# Reworking a nanobody against a DUF6916 domain-containing protein

The target is a DUF6916 domain-containing protein from Bacteria.

Target sequence: MVAKLHKQDFEPHLNEQFIVHSNEIGPVEMDLVKVSGQTTGKLESFSLLFCTAEGKAFRHNTCQVTHPAMGDFPLFLGPVDTGKTDGIYYEAVFNYIINNNKEG

Starting nanobody, numbered sequentially from its first residue: QVQLQESGGGLVQPGGSLRLSCTASESIISKYNMGWYRQISGKERELVARIGRLGGGTDYSDSVKGRFTITRDNTKNTVYLQMNSLKRGDTAVYYCNAKRYTLDGLSDIWGQGTQVTVSS

A model of the two together, with the target as the first chain:
Amino acid sequence: MVAKLHKQDFEPHLNEQFIVHSNEIGPVEMDLVKVSGQTTGKLESFSLLFCTAEGKAFRHNTCQVTHPAMGDFPLFLGPVDTGKTDGIYYEAVFNYIINNNKEG
Amino acid sequence: QVQLQESGGGLVQPGGSLRLSCTASESIISKYNMGWYRQISGKERELVARIGRLGGGTDYSDSVKGRFTITRDNTKNTVYLQMNSLKRGDTAVYYCNAKRYTLDGLSDIWGQGTQVTVSS
């Protein structure tokens, strides 16, 4: 039974390392550098921004991710252009519909 | 083996300021998440402030936001905690922490702590 991932699950782990297992380039150490989000009406959305010093990039893909406190979980990650040159940046985006008449 | 040494603790009146320093025994703090934790007598350690290593920013507990500032100086291999507007509830032992998760596992390094006492 796999619980949904929410913004508050990641907030305690800001700046911590996650191991992202890319099928393209193998395991990559990434830092969680930003957790952003908002609830607008019936939509909960948040995003995670990761940064890596790894010189090779991988394309948008779902990767298994490991973290010592959060265990193993999948994330859909894609590279994003931040204008910064201190690493390669990846984003995961989450959007949930809040169902006020049903709690799933 | 990496060791962390805190300094700058002491006795201060409410409303006063202190600056804590944490220096690593090797030039390695640029590779670690650095943080300050505190232990109030009889309680578990709690996060005060942390600063990321790669593109990350700072994060503060609600109880210290706006009063404390964490900074890092990689050239001096040192992390600082500037503590302003101190309150009696800030009395604690303050610990420096260096943390990094790699393929080889979690590295979690602690200093011995420095006492901060806020008292009139």
């Amino acid at each position: 039974m796999v619980a949904k991932l929410h913004k508050q699950d990641f907030e305690p782990h800001l700046n911590e390392q996650f191991i992202v297992h890319s099928n393209e380039i193998g395991p990559v150490e990434m830092d969680l550098v930003k957790v952003s989000g908002q609830t607008t009406g019936k939509l909960e959305s948040f995003s995670l921004l990761f940064c890596t010093a790894e010189g090779k990039a991988f394309r948008h893909n779902t990767c298994q991710v490991t973290h010592p406190a959060m265990g193993d979980f999948p994330l859909f990650l894609g590279p994003v252009d931040t204008g910064k040159t201190d690493g390669i940046y990846y984003e995961a985006v989450f959007n949930y519909i809040i169902n006020n008449n049903k709690e799933g | 083996q990496v060791q962390l040494q805190e300094s700058g603790g002491g006795l201060v009146q409410p409303g006063g300021s202190l600056r804590l320093s944490c220096t690593a025994s090797e030039s390695i703090i640029s590779k670690y998440n650095m943080g300050w934790y505190r232990q109030i007598s009889g309680k578990e350690r709690e996060l005060v402030a942390r600063i990321g290593r790669l593109g990350g920013g700072t994060d503060y507990s609600d109880s210290v936001k706006g009063r404390f500032t964490i900074t890092r100086d990689n050239t001096k291999n040192t992390v600082y905690l500037q503590m302003n507007s101190l309150k009696r509830g800030d009395t604690a032992v303050y610990y420096c922490n260096a943390k990094r998760y790699t393929l080889d596992g979690l590295s979690d390094i602690w200093g011995q702590g420095t006492q901060v006492t806020v008292s009139s």

Everything below is computed, not measured: a model predicted the complexes, and the changes in binding come from its scores for those interfaces.

## Tyr101 in CDR3 and Arg53 in CDR2

The first variant carried a single mutation in the CDR3 loop, Tyr101Ile. The predicted effect was strongly negative, so the starting nanobody remained the working design. Tyr101 lay against the target's Gln17, Ile19, His67 and Pro68, and its backbone hydrogen-bonded to Gln17. The model found no dependable placement for Ile101. Isoleucine is greasy enough for Ile19 and Pro68 but has neither an aromatic ring nor a polar group, which may be what this mixed surface missed.

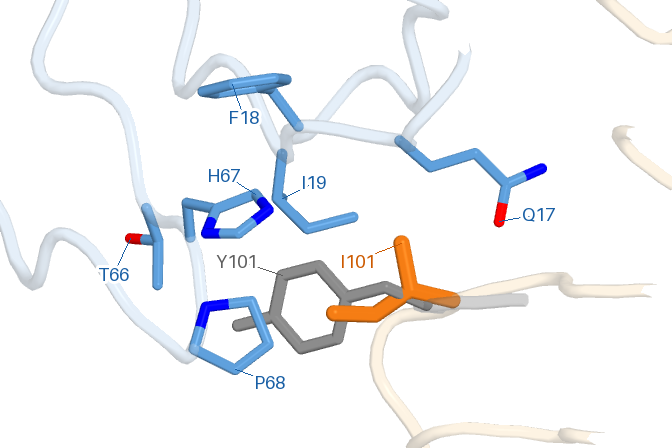
Tyr101Ile, with the old side chain in gray, the new one in orange and target residues including Gln17, Ile19, His67 and Pro68 in blue. The close-ups each come from a single predicted structure, whose polar contacts are dashed; the text counts only contacts that most of the models share.

Next came a pair, Arg53Leu in CDR2 with Tyr101His in CDR3. This variant was predicted to bind far more weakly and was dropped. Arg53 had formed a salt bridge with the target's Asp31, which an uncharged leucine cannot do. Histidine is aromatic and polar but smaller than tyrosine. Neither new residue was placed reliably, and the pair does not show which change cost more.

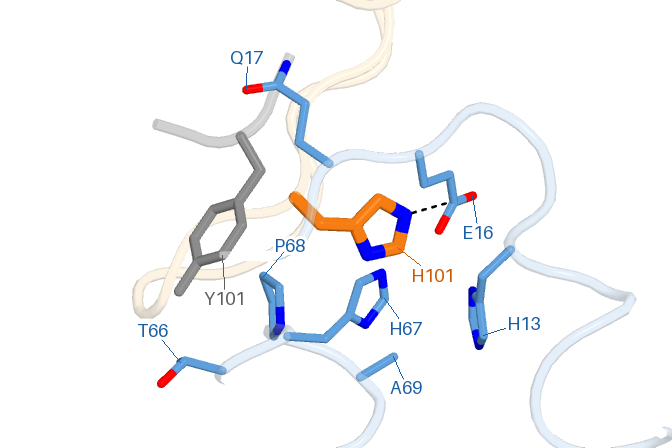
Tyr101His, with target residues including Gln17, Thr66, His67 and Pro68.

Arg53Lys then tested the CDR2 position alone. It was predicted to impair binding, plainly though not drastically, and the working design stood. Lysine keeps the positive charge that suits Asp31, yet the model could not settle on a pose for it. Charge alone therefore seems not to be enough here; arginine's larger, flatter end group may matter too.

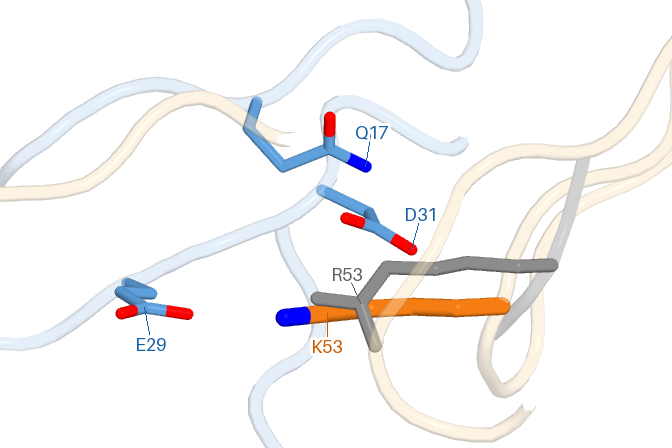
Arg53Lys, with the target's Gln17, Glu29 and Asp31.

## The CDR2 loop, residues 52 to 59

Two CDR2 mutations were combined next, Gly55Asp and Asp59Ser. Predicted binding was about level, and the working design was kept. Gly55 had only grazed the target near Val33, Lys84, Asp86 and Tyr89, while Asp59 had rested on Leu14. Neither replacement made a lasting contact. Elsewhere, the binder's Leu54 lost its contacts with Asp31, Cys51 and Thr52, while its Arg50 reached Glu16 and its Tyr101 hydrogen-bonded to Thr66. These shifts may have offset one another.

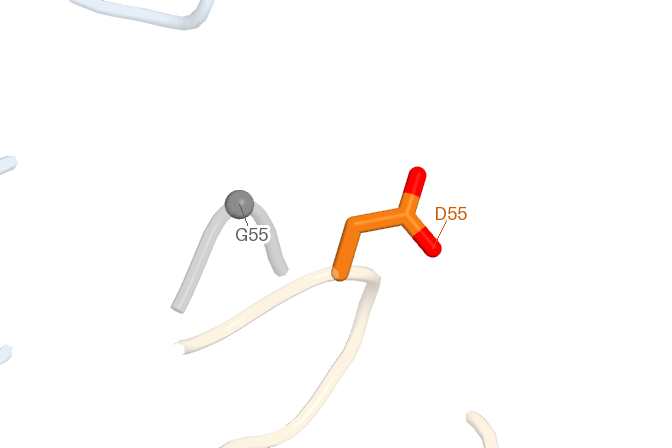
Gly55Asp, with the old binder laid onto the new pose and no target residue close enough to be drawn.

Leu54Ile was a subtler swap between two greasy side chains of equal size. The model expected essentially no change in binding, so it was not carried forward. Leu54 touched the target's Asp31, Cys51, Thr52 and Ala53; Ile54 kept only the first two. Losing the outer contacts made no clear difference, perhaps because the side chain stayed similarly nonpolar.

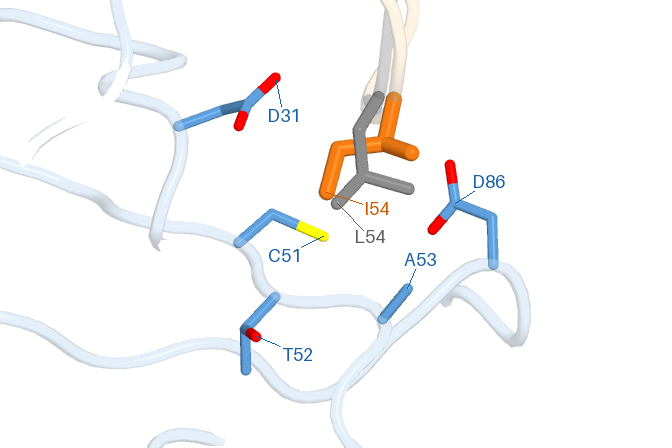
Leu54Ile, with target residues including Asp31, Cys51, Thr52 and Ala53.

In Gly52Arg, a residue with no side chain gave way to a long, charged one. The variant was less likely to bind, by the model, and the working design was unchanged. Gly52 had made only slight contact with the target's Asn15, whereas Arg52 hydrogen-bonded to it and also lay against Val33. Meanwhile, the binder's Asn33 lost a hydrogen bond to Gln17, Arg50 lost one to the backbone of Pro12, and the backbone of Gly57 lost one to Asn15. The new contacts may not have repaid those losses, but the contact list cannot settle it.

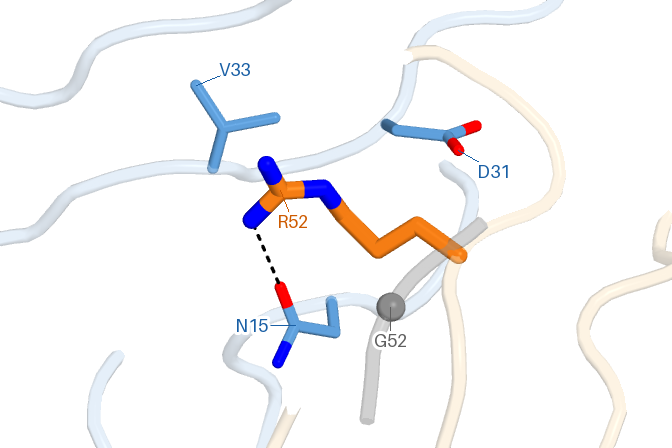
Gly52Arg, with the target's Asn15, Asp31 and Val33.

Another CDR2 pair followed, Leu54Val with Gly55His. It was expected to be a stronger binder and became the new working design. Val54 stayed against the target's Asp31 and Cys51 and added Val33. His55 contributed more new contacts: it lay against Val33 and Tyr89 and hydrogen-bonded to Asp86 and Tyr89. A polar, aromatic side chain plausibly suits that patch, but the two mutations were never separated, so the gain belongs to the pair. Tyr101 also gained a hydrogen bond to Thr66.

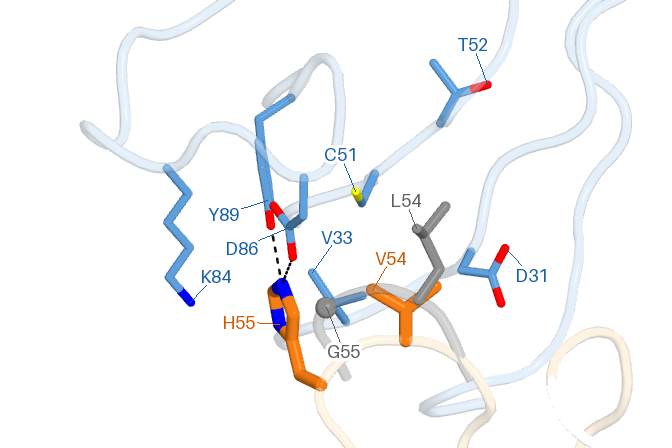
Leu54Val and Gly55His, with target residues including Asp31, Val33, Asp86 and Tyr89.

## Around the target's Asn15 and Gln17

Gly57Pro in CDR2 was then joined with Tyr101Leu in CDR3. The predicted effect was negative, and the variant was set aside. Pro57 rested against the target's Asn15 but lost the backbone hydrogen bond that Gly57 had made to it. Leu101 kept the backbone bond to Gln17 and touched Phe18, but lost contact with His67 and the hydrogen bond to Thr66. Leucine cannot replace tyrosine's polar group, a possible reason for the drop, though the pair leaves the blame open.

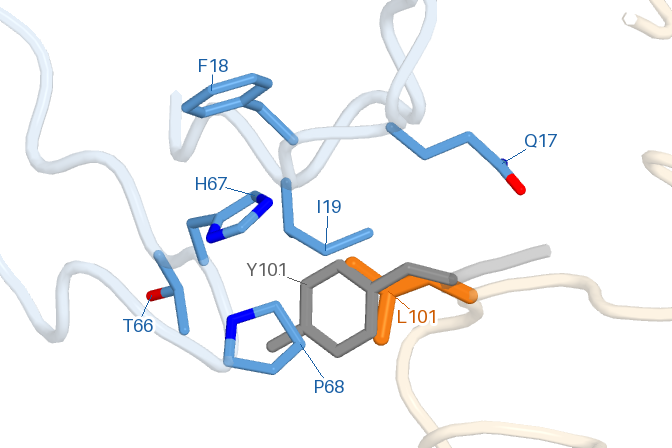
Tyr101Leu, with target residues including Gln17, Phe18, Thr66 and His67.

Asn33Asp was a single mutation in CDR1. By the model, it was much less likely to bind, and the working design stayed put. The side chain of Asn33 hydrogen-bonded to the target's Gln17 and to the backbone of Asn15. Aspartate is almost the same size but negatively charged, so the added charge is the likely problem, especially with the target's Glu16 nearby. No trustworthy pose came out for Asp33.

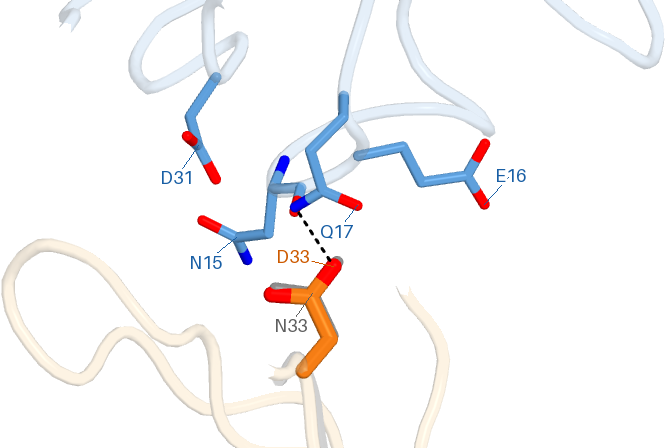
Asn33Asp, with the target's Asn15, Glu16, Gln17 and Asp31.

Gly52Arg returned, this time alongside Tyr101Leu. Together they were predicted to bind far more weakly, and nothing was carried forward. With neither new side chain placed reliably, there are no new contacts to interpret. What was at stake is clearer: Tyr101's contacts with Gln17, Ile19, His67, Pro68 and Thr66. Leucine offers bulk there but no polar group.

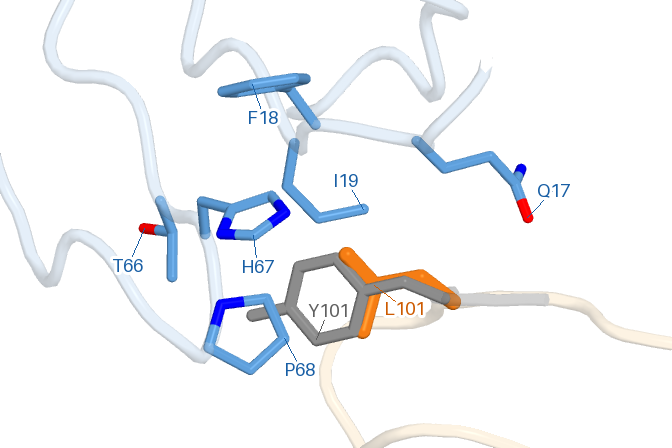
Tyr101Leu, with target residues including Gln17, Ile19, Thr66 and His67.

The next pair sat wholly in CDR2: Gly52Tyr and Gly57Pro. This variant was predicted to bind more tightly, and it became the working design. Tyr52 lay against the target's Asn15, where Gly52 had made only slight contact. Pro57 gave up Gly57's backbone hydrogen bond to Asn15 and kept only a light touch. The binder's Asn33 and Arg50 also lost polar contacts, so the gain came despite those losses. Tyr52's broad aromatic surface may have helped, but the mutations were not tested apart.

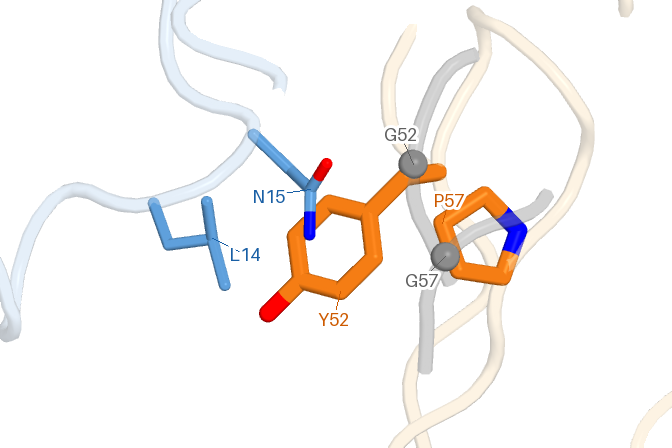
Gly52Tyr and Gly57Pro, with the target's Leu14 and Asn15.

## The CDR3 loop and its CDR2 neighbors

Tyr101Val changed the central CDR3 residue alone. It was predicted to impair binding, and the working design was retained. Val101 kept the backbone hydrogen bond to the target's Gln17 and touched Gln17, Ile19 and Pro68, but lost His67 and both the packing and the hydrogen bond at Thr66. Valine is smaller and entirely nonpolar, which fits those losses. A new contact between the binder's Arg53 and Asp31 did not make up for them.

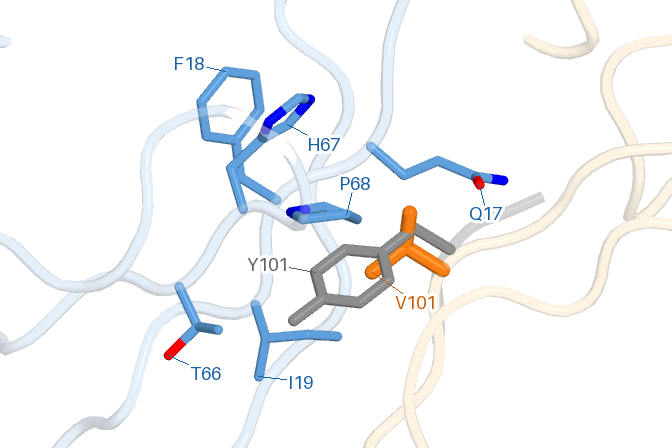
Tyr101Val, with target residues including Gln17, Ile19, Thr66 and His67.

Two tyrosines were replaced together in Tyr52Arg and Tyr101Arg. The model expected a much weaker binder, and the variant was discarded. Tyr52 had covered Asn15, and Tyr101 had spanned Gln17 to Pro68. Arginine is long but charged and not aromatic, a doubtful substitute at either place. Neither arginine had a dependable pose, and their effects cannot be divided.

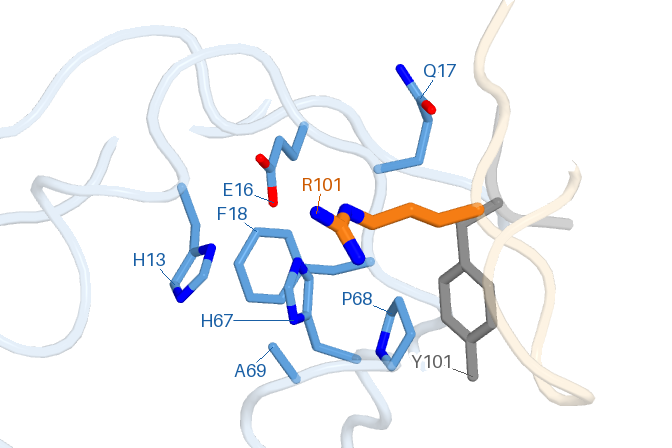
Tyr101Arg, with the variant laid onto the earlier design's pose and target residues including Glu16, Gln17, His67 and Pro68.

Tyr101Trp and Leu106Tyr put larger aromatic residues into CDR3. Predicted binding fell sharply, leaving the working design in place. The contacts do not explain this. Trp101 kept the backbone bond to the target's Gln17, touched Phe18, Ile19 and Pro68, and hydrogen-bonded to the backbone of Thr66, while Tyr106 settled against Pro68. Trp101 did lose His67, and its extra bulk may be unwelcome, but the pair was not split.

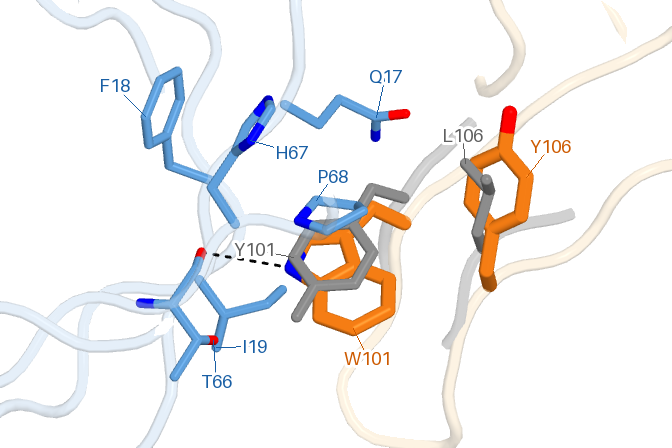
Tyr101Trp and Leu106Tyr, with target residues including Gln17, Phe18, Thr66 and Pro68.

Arg53Asn was paired with Tyr101Ile. This too was predicted to be a far weaker binder and went no further. In the working design, Arg53 now bridged to both Glu29 and Asp31 on the target and lay against Gln17. Asparagine is polar but uncharged, so it cannot form those salt bridges. Both new residues lacked a reliable pose, and Ile101 may have contributed to the loss.

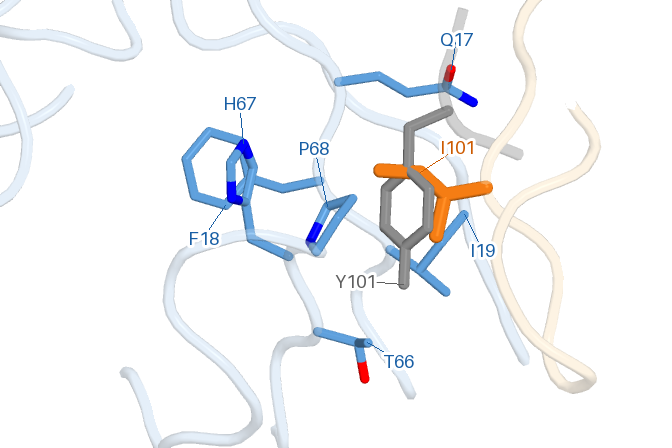
Tyr101Ile, with target residues including Gln17, Ile19, His67 and Pro68.

Leu103Ala trimmed a CDR3 side chain. The variant was predicted to improve binding and became the working design. Leu103 had rested against the target's Pro27, and the much smaller Ala103 still did. The contacts show no reason for the gain; perhaps the spot simply favors less bulk.

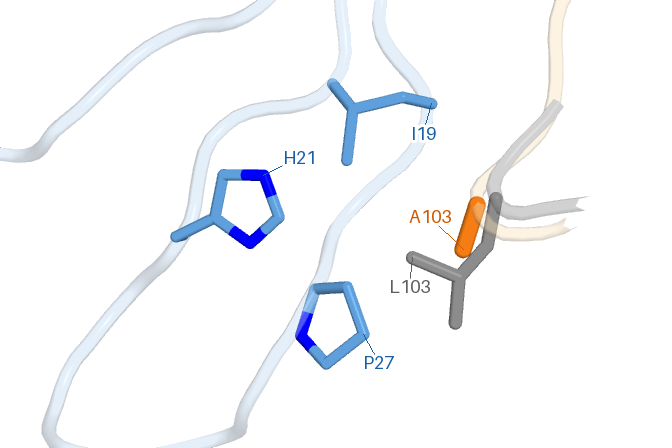
Leu103Ala, with the target's Ile19, His21 and Pro27.

Asp104Leu and Leu106Thr came next, both in CDR3. Predicted binding barely moved, so the working design was kept. Residue 104 had no lasting contact with the target before or after, and residue 106 only brushed Pro68 in both versions. With so little contact at stake, a flat result is unsurprising.

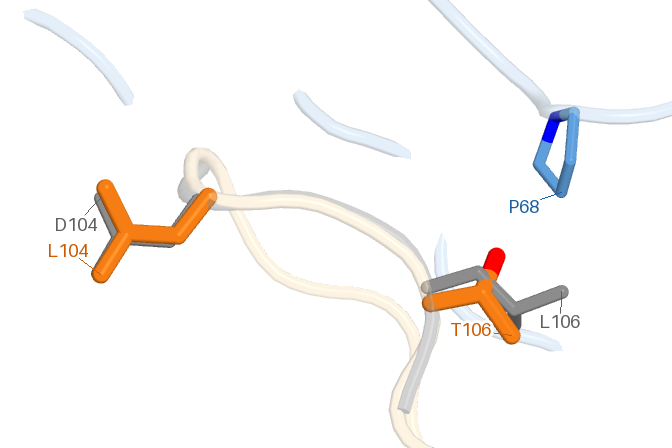
Leu106Thr and Asp104Leu, with the target's Pro68.

Leu106Thr was also tried alone. Again the model saw no meaningful difference, and the mutation was not adopted. Thr106 made the same faint contact with Pro68 as Leu106, so a smaller, more polar residue appears tolerable at this edge.

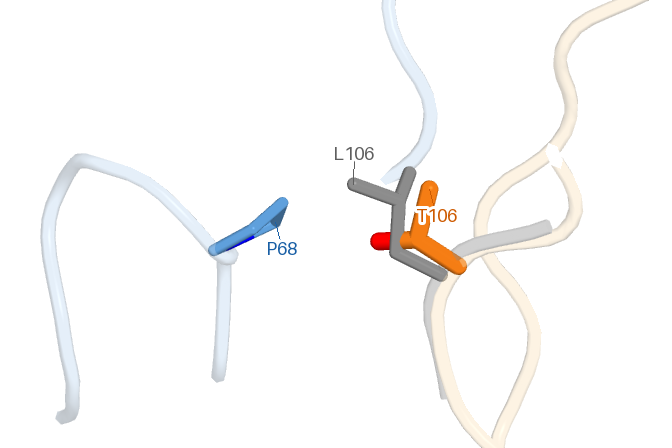
Leu106Thr, with the target's Pro68.

Tyr52Thr and Arg53Asn altered two adjacent CDR2 residues. Binding was predicted to be much weaker, and the working design held. Threonine lacks the aromatic surface that Tyr52 laid on Asn15, and asparagine lacks the charge that Arg53 offered Glu29 and Asp31. Neither was placed reliably, and the pair cannot apportion the loss.

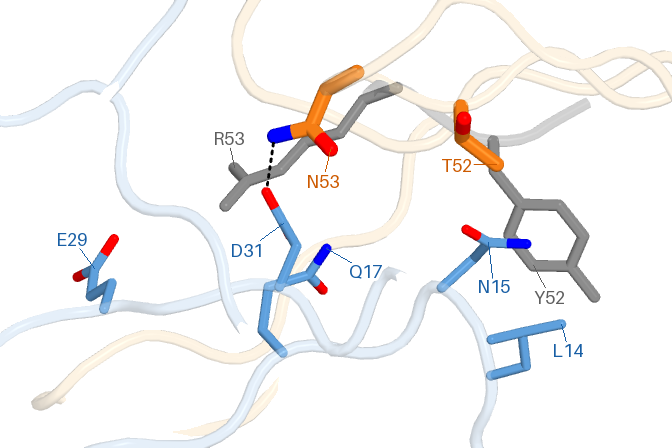
Arg53Asn and Tyr52Thr, with target residues including Asn15, Gln17, Glu29 and Asp31.

The best design overall was therefore the Leu103Ala variant, which also carries Gly52Tyr, Leu54Val, Gly55His and Gly57Pro. It is predicted to bind much more tightly than the starting nanobody.

Final sequence: QVQLQESGGGLVQPGGSLRLSCTASESIISKYNMGWYRQISGKERELVARIYRVHGPTDYSDSVKGRFTITRDNTKNTVYLQMNSLKRGDTAVYYCNAKRYTADGLSDIWGQGTQVTVSS

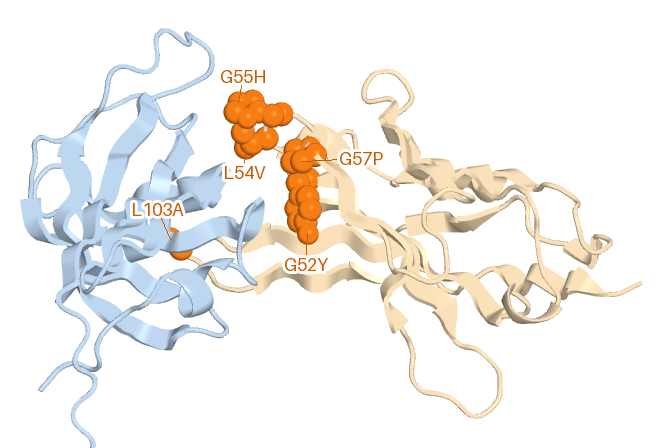
The whole final complex, with the target in pale blue, the binder in pale orange and the side chains that differ from the start as orange spheres.

## What this target wants from a binder

The predictions favor tyrosine at binder position 101, where aromatic surface and a polar group meet the target's Gln17, Ile19, Thr66, His67 and Pro68. Every replacement lowered predicted binding, though only isoleucine and valine were tested alone. Keeping the backbone bond to Gln17 was not enough.

Position 53 favors arginine, facing the acidic Glu29 and Asp31. Lysine alone was worse, and the uncharged replacements appeared only in poor pairs. Arg100 also bridges to Glu29, but was never varied. At position 33, asparagine suits Asn15 in the final model, and the negative charge of aspartate is best avoided.

Elsewhere in CDR2, position 54 accepts compact greasy residues, and histidine at 55 looks promising beside Asp86 and Tyr89. Tyrosine at 52 looks better than arginine against Asn15. The support for His55 and Tyr52 comes from pairs, so it is provisional, as is any benefit from Pro57.

In CDR3, a small alanine at 103 is favored next to Pro27, while position 106 tolerates threonine. The broader lesson is to protect the tyrosine and arginine anchors first, then adjust the loops around them, remembering that more contacts did not always mean stronger predicted binding.